The binder covers a patch of β-strands and adjoining loops on a tail terminator protein from a marine sediment metagenome. The patch mixes aromatic and other nonpolar side chains with charged ones and stretches of exposed backbone. All structures here are computed, and every verdict on binding comes from a prediction of the interface, with nothing measured.

Target sequence (possibly one domain of the protein): MTQIVDARKAIIEILKADADTTTEVQGRVFGDELPRSETDAMPRKAVVISPAGGTPLSYTTGTLPLETQRLDVFCYGGTLYEAEEVRRAVYGALRAVERQVIAGVLVHWARPAGGAMSGRDPDADWPLKWNSWQILADERAAA

Starting minibinder, 65 residues: RRRRSRSERRRYRRFIRRLSQFMFENGYGDDSDPDEVRRAMRREFGPEFDYFSREYDIDFDFPDR

Predicted starting complex, target first:
């Protein structure tokens, strides 16, 4: 059985390794939701990455079929201005993604999958900005 | 601060995923006209869009890049 590729984990590690992103949020890059310890410390700069759902698109790279995953990337700050600073750093990091192996995942590319939106977190009215990204990723060949 | 029900939070999270999907499916990006996108979303989602946009201050802030 082929394991499901964890594009979210790969993107988290890419952002944690990115200098501009870590300048804004340090190590506060999380999957699915903010940890409770972080919600108690909000509002402040952080990134949350969640699967966006939907049907994957299939591509062929060489002889292997690959499927994309769409991720929603949420950028928090104490104000919308601070959230935009986070989003700009994240945008730069993800636009610069090239074919690489990270966190056991072969990432081929990342591309924006829609324009940026702003709003508030449903639980606490913290400012946030977000957009989706399309990630083409595969299990590492040595798997 | 107003505390929202678990049901409303779930509805909102589902709604923002649908917004993101709609943006992707229709090719709306950073180069789109925000007013055009807002009108398209109002047509697609109806009163639900108006409710969540007002309650959560949803806006389309497309940077010029």
């Amino acid at each position: 059985m082929t394991q499901i590729v964890d594009a979210r984990k790969a993107i988290i590690e890419i952002l944690k390794a990115d200098a501009d992103t870590t300048t804004e949020v340090q190590g506060r890059v999380f999957g699915d939701e903010l940890p409770r310890s972080e919600t108690d410390a909000m509002p402040r700069k952080a990134v949350v990455i969640s699967p966006a759902g939907g049907t994957p698109l299939s591509y062929t790279t060489g002889t292997l079929p690959l499927e994309t995953q769409r991720l929603d990337v949420f950028c928090y700050g104490g104000t919308l201005y601070e959230a935009e600073e986070v989003r700009r750093a994240v945008y730069g990091a993800l636009r610069a993604v090239e074919r690489q192996v990270i966190a056991g995942v072969l990432v081929h590319w990342a591309r924006p999958a829609g324009g940026a939106m702003s709003g508030r977190d449903p639980d606490a009215d913290w400012p946030l900005k977000w957009n989706s990204w399309q990630i083409l990723a595969d299990e590492r060949a040595a798997a | 601060r107003r505390r929202r029900s678990r049901s409303e939070r779930r509805r909102y999270r589902r709604f923002i995923r649908r917004l993101s999907q709609f943006m992707f499916e229709n090719g709306y990006g950073d180069d789109s006209d925000p007013d055009e996108v807002r009108r398209a979303m109002r047509r697609e989602f109806g009163p639900e869009f108006d409710y969540f946009s007002r309650e959560y201050d949803i806006d389309f802030d497309f940077p010029d890049r």

The binder's first helix lies across target F74, M117 and W130, while its C-terminal loop runs beside target A116 to R120. Each round makes one substitution in the working design, the best so far, and is compared with it.

## Round 1: R9M

Binder R9, in the first helix, rests against target P122 and D123 and forms a salt bridge with D123. Incorporating R9M is predicted to leave affinity about the same, and the substitution is not kept.

Methionine only grazes these residues. Elsewhere, binder D30 gains a salt bridge with target R87, and binder D61 loses one with target K129. The bridge from position 9 appears dispensable, perhaps because exposed charge pairs compete with water.

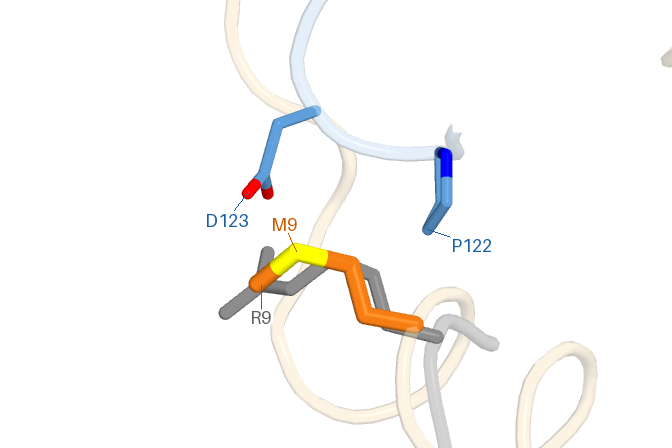
R9M beside target P122 and D123, with the old side chain gray, the new one orange and target residues blue. Dashes in these pictures mark polar contacts in a single prediction; the text counts only contacts that most of the models share.

## Round 2: R1E

Binder R1, at the N-terminus, has no lasting contact with the target. The likely effect of R1E is that binding gets neither stronger nor weaker, so R1 stays.

Glutamate also makes no lasting contact, which may be why reversing the charge matters so little.

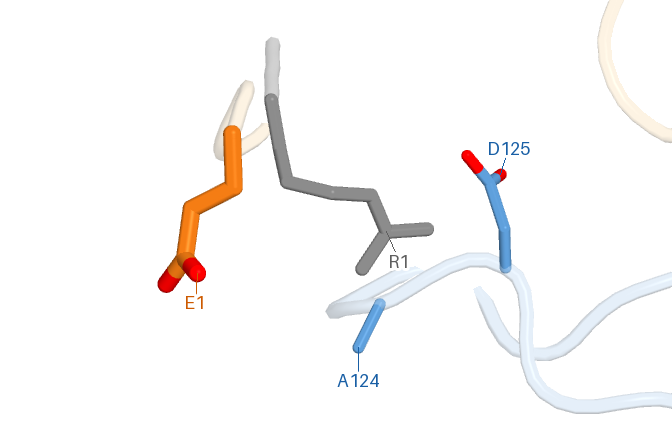
R1E with target A124 and D125.

## Round 3: R38E

Binder R38 sits in the second helix, off the interface. When R38E is modeled, the complex is destabilized, and the substitution is dropped.

E38 does not reach the target either, so the contacts offer no explanation. An effect on the binder's own fold or overall charge is possible.

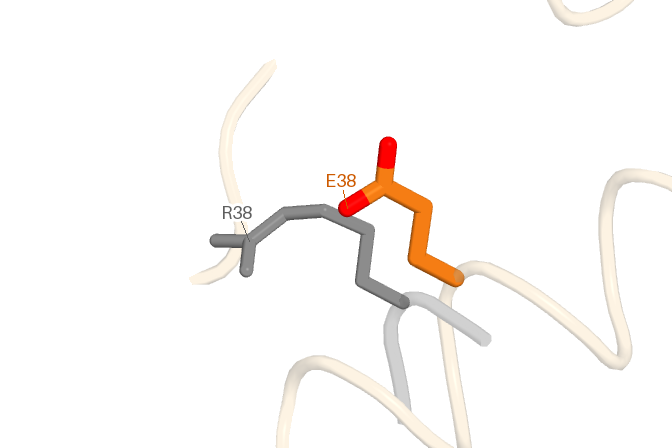
R38E, with no target residue close enough to draw.

## Round 4: S20W

Binder S20, in the first helix, hydrogen bonds to target D72 and W130. Swapped into the working design, S20W is predicted to impair binding severely and is discarded.

The variant cannot be placed on the target with confidence, so its contacts are unknown. Serine probably suits a tight, polar spot where a bulky indole would hold the helix away from the strands.

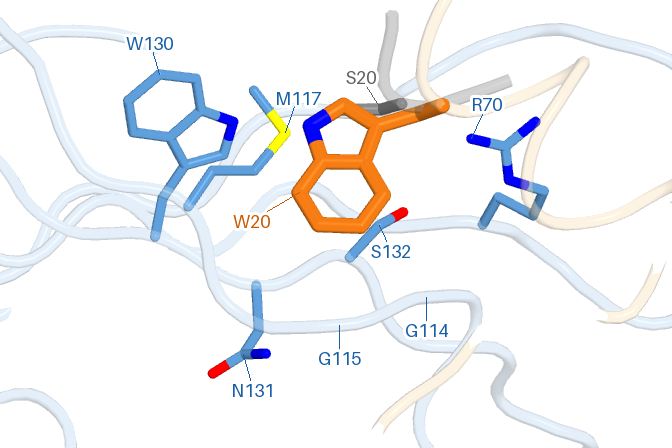
S20W among target residues including R70, M117, W130 and S132.

## Round 5: F24A

Binder F24, late in the first helix, lies against target R70, A113 and Q134. The prediction classes F24A as affinity-neutral, and the working design keeps F24.

Alanine retains only the contact with A113. Despite its reach, the ring seems to add little to the modeled binding.

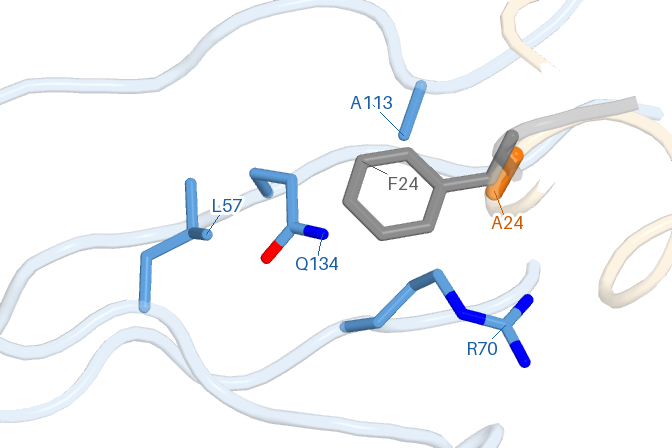
F24A with target L57, R70, A113 and Q134.

## Round 6: Y56F

Binder Y56, in the third helix, makes a backbone-to-backbone hydrogen bond with target R120. The Y56F variant is predicted to engage the target about as strongly as the working design and is not adopted.

Phenylalanine keeps that bond and touches target P122, while binder D61 gains a hydrogen bond to target S118. The tyrosine hydroxyl appears unnecessary.

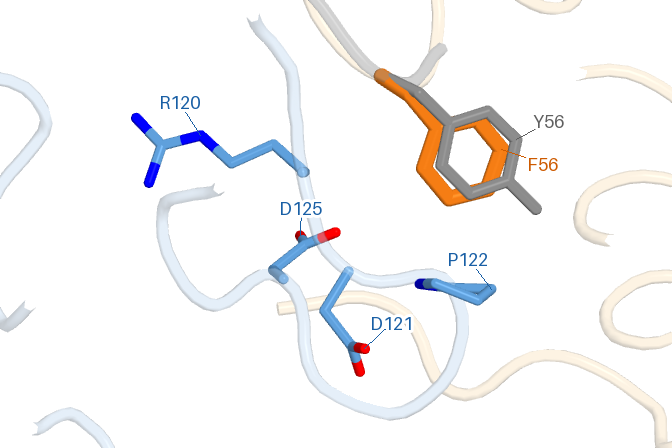
Y56F near target R120, D121, P122 and D125.

## Round 7: Y28E

Binder Y28, in the loop after the first helix, hydrogen bonds through its backbone to the backbone of target G115. Incorporating Y28E is expected to reduce affinity sharply, so Y28 stays.

Glutamate loses that bond and only brushes target G114. Binder D30 loses its hydrogen bond to target A116, and binder P63 replaces F62 against G115. Since glutamate has the same backbone, the tyrosine side chain may be what holds this loop in position.

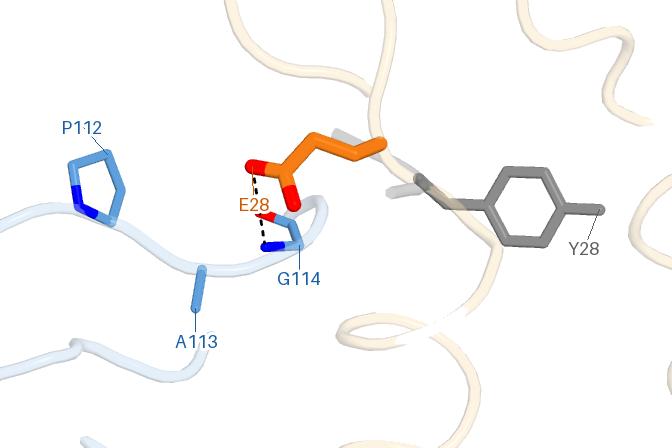
Y28E beside target P112, A113 and G114.

## Round 8: R13K

Binder R13, in the first helix, forms a salt bridge with target D123. The likely effect of R13K is that binding stays much as it is, and R13 is retained.

Lysine pairs with both D123 and target E33 and touches target P122, while binder D57 settles against target R120. Either positive side chain seems to suit this acidic corner, and the added contacts bring no clear predicted gain.

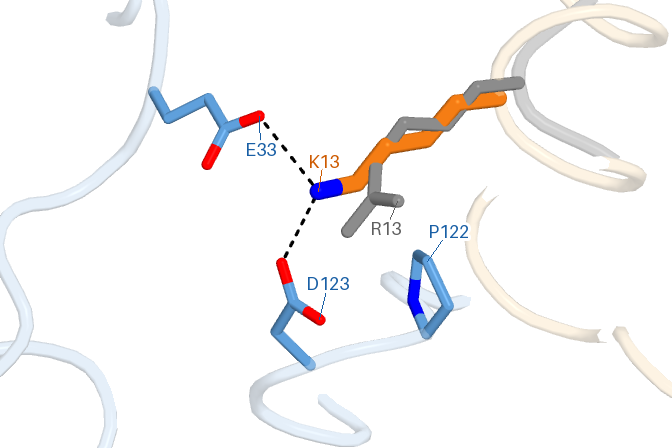
R13K with target E33, P122 and D123.

## Round 9: D59Y

Binder D59, in the C-terminal loop, shares a backbone-to-backbone hydrogen bond with target S118. When D59Y is modeled, the stability of the complex is essentially unaffected, and the substitution is not kept.

Tyrosine preserves the bond and leans on S118. Binder R4, Q21 and M23 pick up contacts with target P122, G54 and G114, respectively. The hydrogen bonds from binder S20 to target W130 and from binder Y28 to target G115 disappear. Position 59 probably tolerates the change because it binds through its backbone.

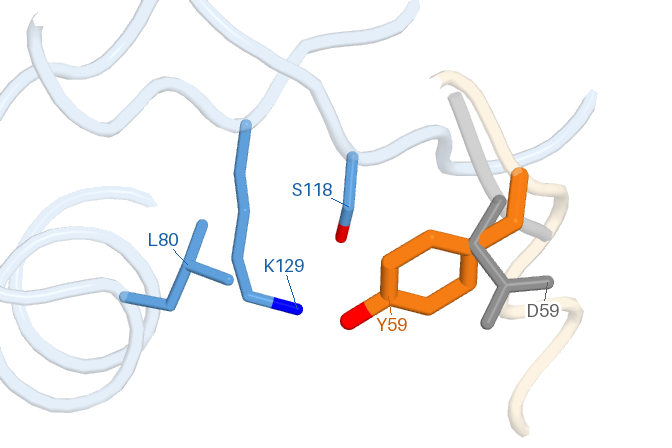
D59Y with target L80, S118 and K129.

## Round 10: D30S

Binder D30, in the loop after the first helix, hydrogen bonds to the backbone of target A116. Swapped into the working design, D30S makes little difference to predicted binding, so D30 stays.

Serine has no persistent contact with the target, which suggests that the aspartate's hydrogen bond is expendable.

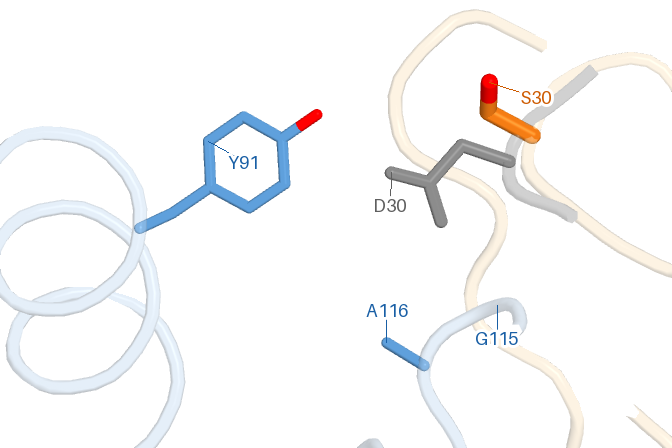
D30S near target Y91, G115 and A116.

## Round 11: L19F

Binder L19, in the first helix, rests on target M117. The prediction classes L19F as strongly affinity-reducing, and it is discarded.

Phenylalanine touches both M117 and target W130, and binder Q21, F24 and I58 gain contacts. The S20–W130 and Y28–G115 hydrogen bonds between binder and target are lost, but round 9 loses both without a penalty. A more plausible cause is that the rigid ring fits poorly in a space suited to leucine.

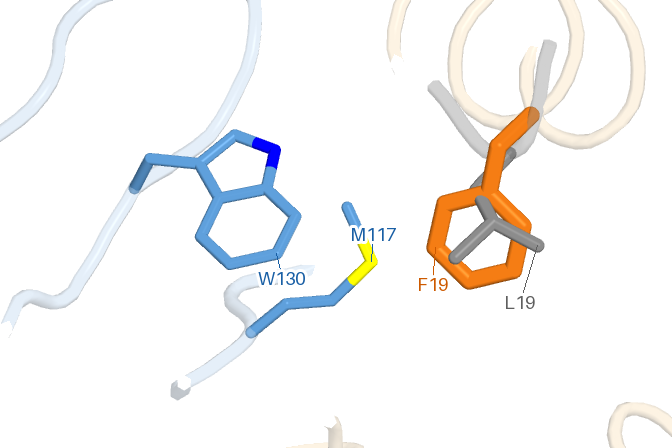
L19F against target M117 and W130.

## Round 12: Y28I

This round returns to binder Y28 and its backbone hydrogen bond with target G115. The Y28I variant is predicted to engage the target less strongly than the working design and is dropped.

Isoleucine only skims target G114 and G115. Binder M23 and F24 gain contacts, while binder S20 loses its bond to target W130. The penalty is smaller than with glutamate, so nonpolar bulk may partly stand in for tyrosine, although neither replacement keeps the backbone bond.

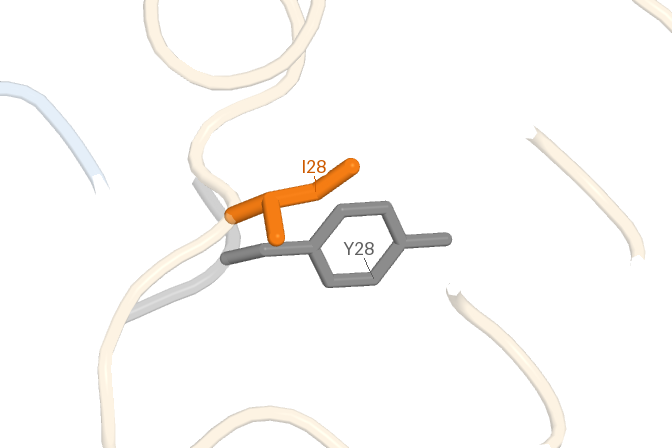
Y28I, with no target residue close enough to draw.

## Round 13: R1Y

Binder R1, which has no stable hold on the target, now becomes aromatic. Incorporating R1Y is predicted to reduce affinity, and R1 stays.

Tyrosine finds no stable contact either. Far along the chain, binder I58 meets target W130 and binder S20 loses its bond to that residue. These shifts do not clearly explain the result, and loss of positive charge is an unlikely cause because R1E is tolerated.

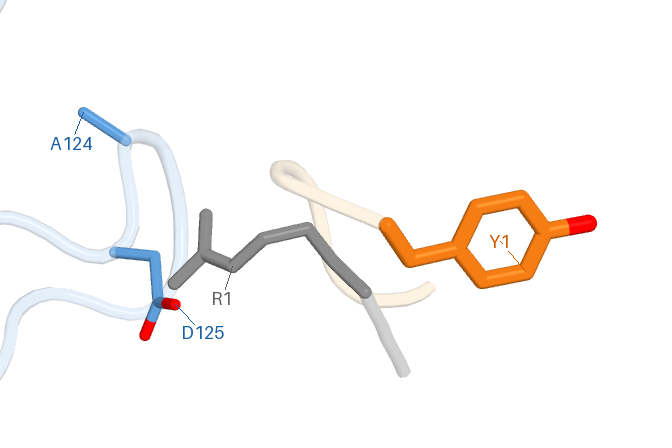
R1Y with target A124 and D125.

## Round 14: Y12W

Binder Y12, in the first helix, lies against target P122 and hydrogen bonds to the backbone of target R120. The likely effect of Y12W is that binding gets stronger, and this variant becomes the working design.

Tryptophan keeps the P122 contact but gives up the hydrogen bond. Binder R4 also reaches P122, and binder R17 bonds to the backbone of target P51. Binder R13 loses its salt bridge with target D123, and binder D57 stays against R120 without its salt bridge. The broader ring probably covers the nonpolar surface around the proline well enough to outweigh these polar losses.

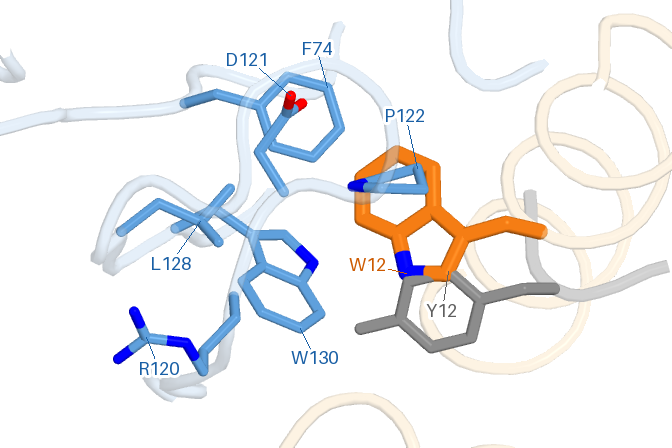
Y12W among target residues including F74, P122, L128 and W130.

## Round 15: I16T

Binder I16, one helical turn from W12, contacts target F74 and W130. When I16T is modeled, the complex is stabilized, and the substitution joins Y12W in the working design.

Threonine keeps only the W130 contact. Binder W12 now reaches target L128, and binder R13 lies against target D72 and takes over from R17 in bonding to the P51 backbone. Binder F62 leaves target G115. The smaller side chain may give its neighbors room to settle, though this is seen only with W12 present.

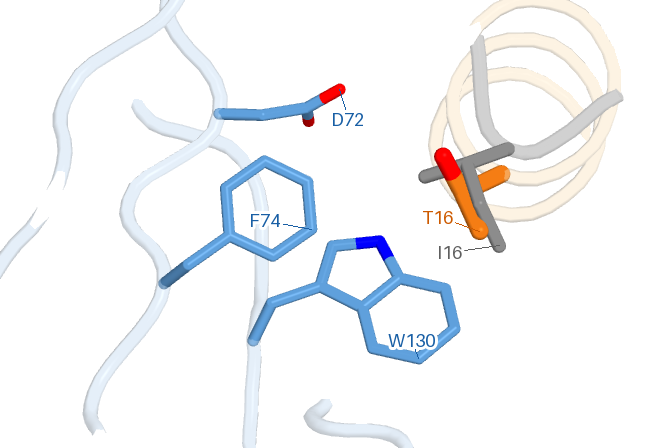
I16T with target D72, F74 and W130.

## Round 16: R65Q

Binder R65, the C-terminal residue, makes no lasting contact with the target. Swapped into the working design, R65Q is not expected to alter binding appreciably, and it is not kept.

Glutamine also stays clear of the target, and binder F62 loses its contact with target K129. The charge on this free end seems unimportant.

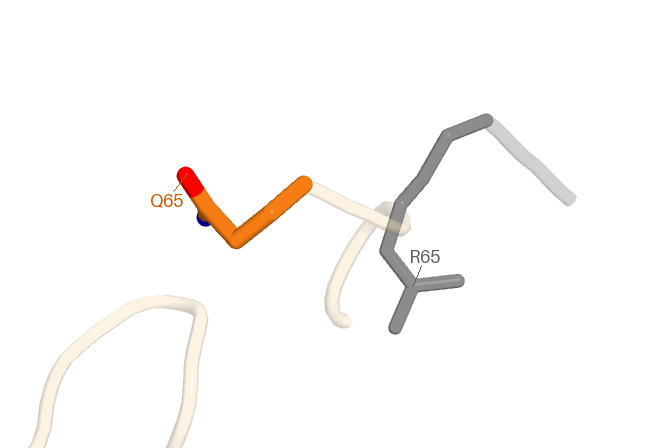
R65Q, with the old binder laid onto the new pose and no target residue close enough to draw.

## Round 17: Y56D

In the working design, binder Y56 has its backbone hydrogen bond with target R120 and also rests on target P122. The prediction classes Y56D as strongly affinity-reducing, so Y56 stays.

Aspartate loses both interactions and only grazes R120. Binder W12 loses target F74, and binder R13 loses target P51 and D72. Given that phenylalanine is tolerated in round 6, the aromatic ring probably supports this end of the interface in a way that a short, charged side chain cannot.

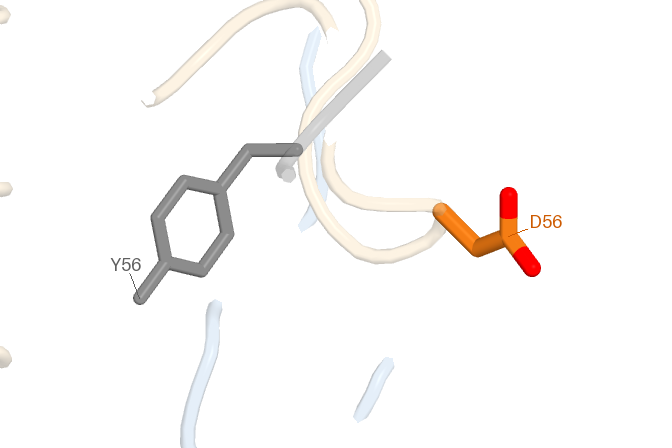
Y56D, with the old binder laid onto the new pose and no target residue close enough to draw.

## The resulting design

The best design overall carries Y12W and I16T. It is predicted to bind far better than the starting design, and its interface is modeled with confidence.

Final sequence: RRRRSRSERRRWRRFTRRLSQFMFENGYGDDSDPDEVRRAMRREFGPEFDYFSREYDIDFDFPDR

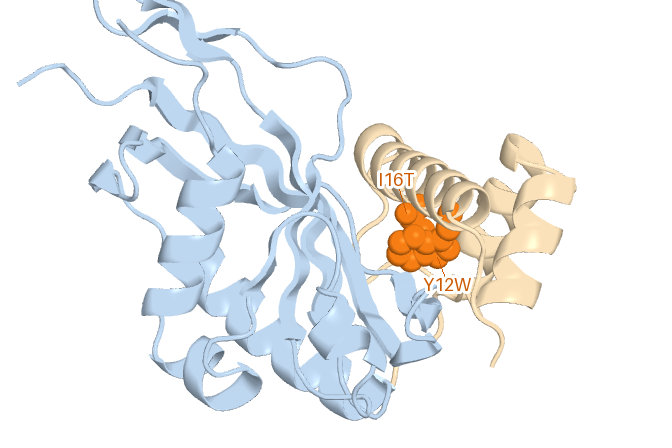
The whole final complex, with the target pale blue, the binder pale orange and the side chains that differ from the start as orange spheres.

## What this target wants

The predictions favor a closely fitted first helix. Binder position 12 does best with tryptophan, which in the final model contacts target F74, P122 and L128. Alongside it, a small threonine at 16 suits target W130, leucine at 19 suits M117 and W130, and serine at 20 hydrogen bonds to D72 and S132. Arginine at 13 reaches target S50, P51 and D72.

Around this helix, the models favor tyrosine at binder position 28 and an aromatic ring at 56, whose backbones pair with target G115 and R120. Binder position 59 adds backbone pairing with target S118 and accepts aspartate or tyrosine. The side chains of binder R9, F24 and D30 each appear dispensable in the starting design.

The predictions argue most strongly against bulky aromatics at binder positions 19 and 20 and acidic residues at 28 and 56. They also disfavor Y28I, R38E and R1Y, the last two at positions with no direct side-chain hold on the target when tested. Extra contacts alone do not signal stronger predicted binding, and the fit against the target's nonpolar surface appears to matter more than individual exposed salt bridges.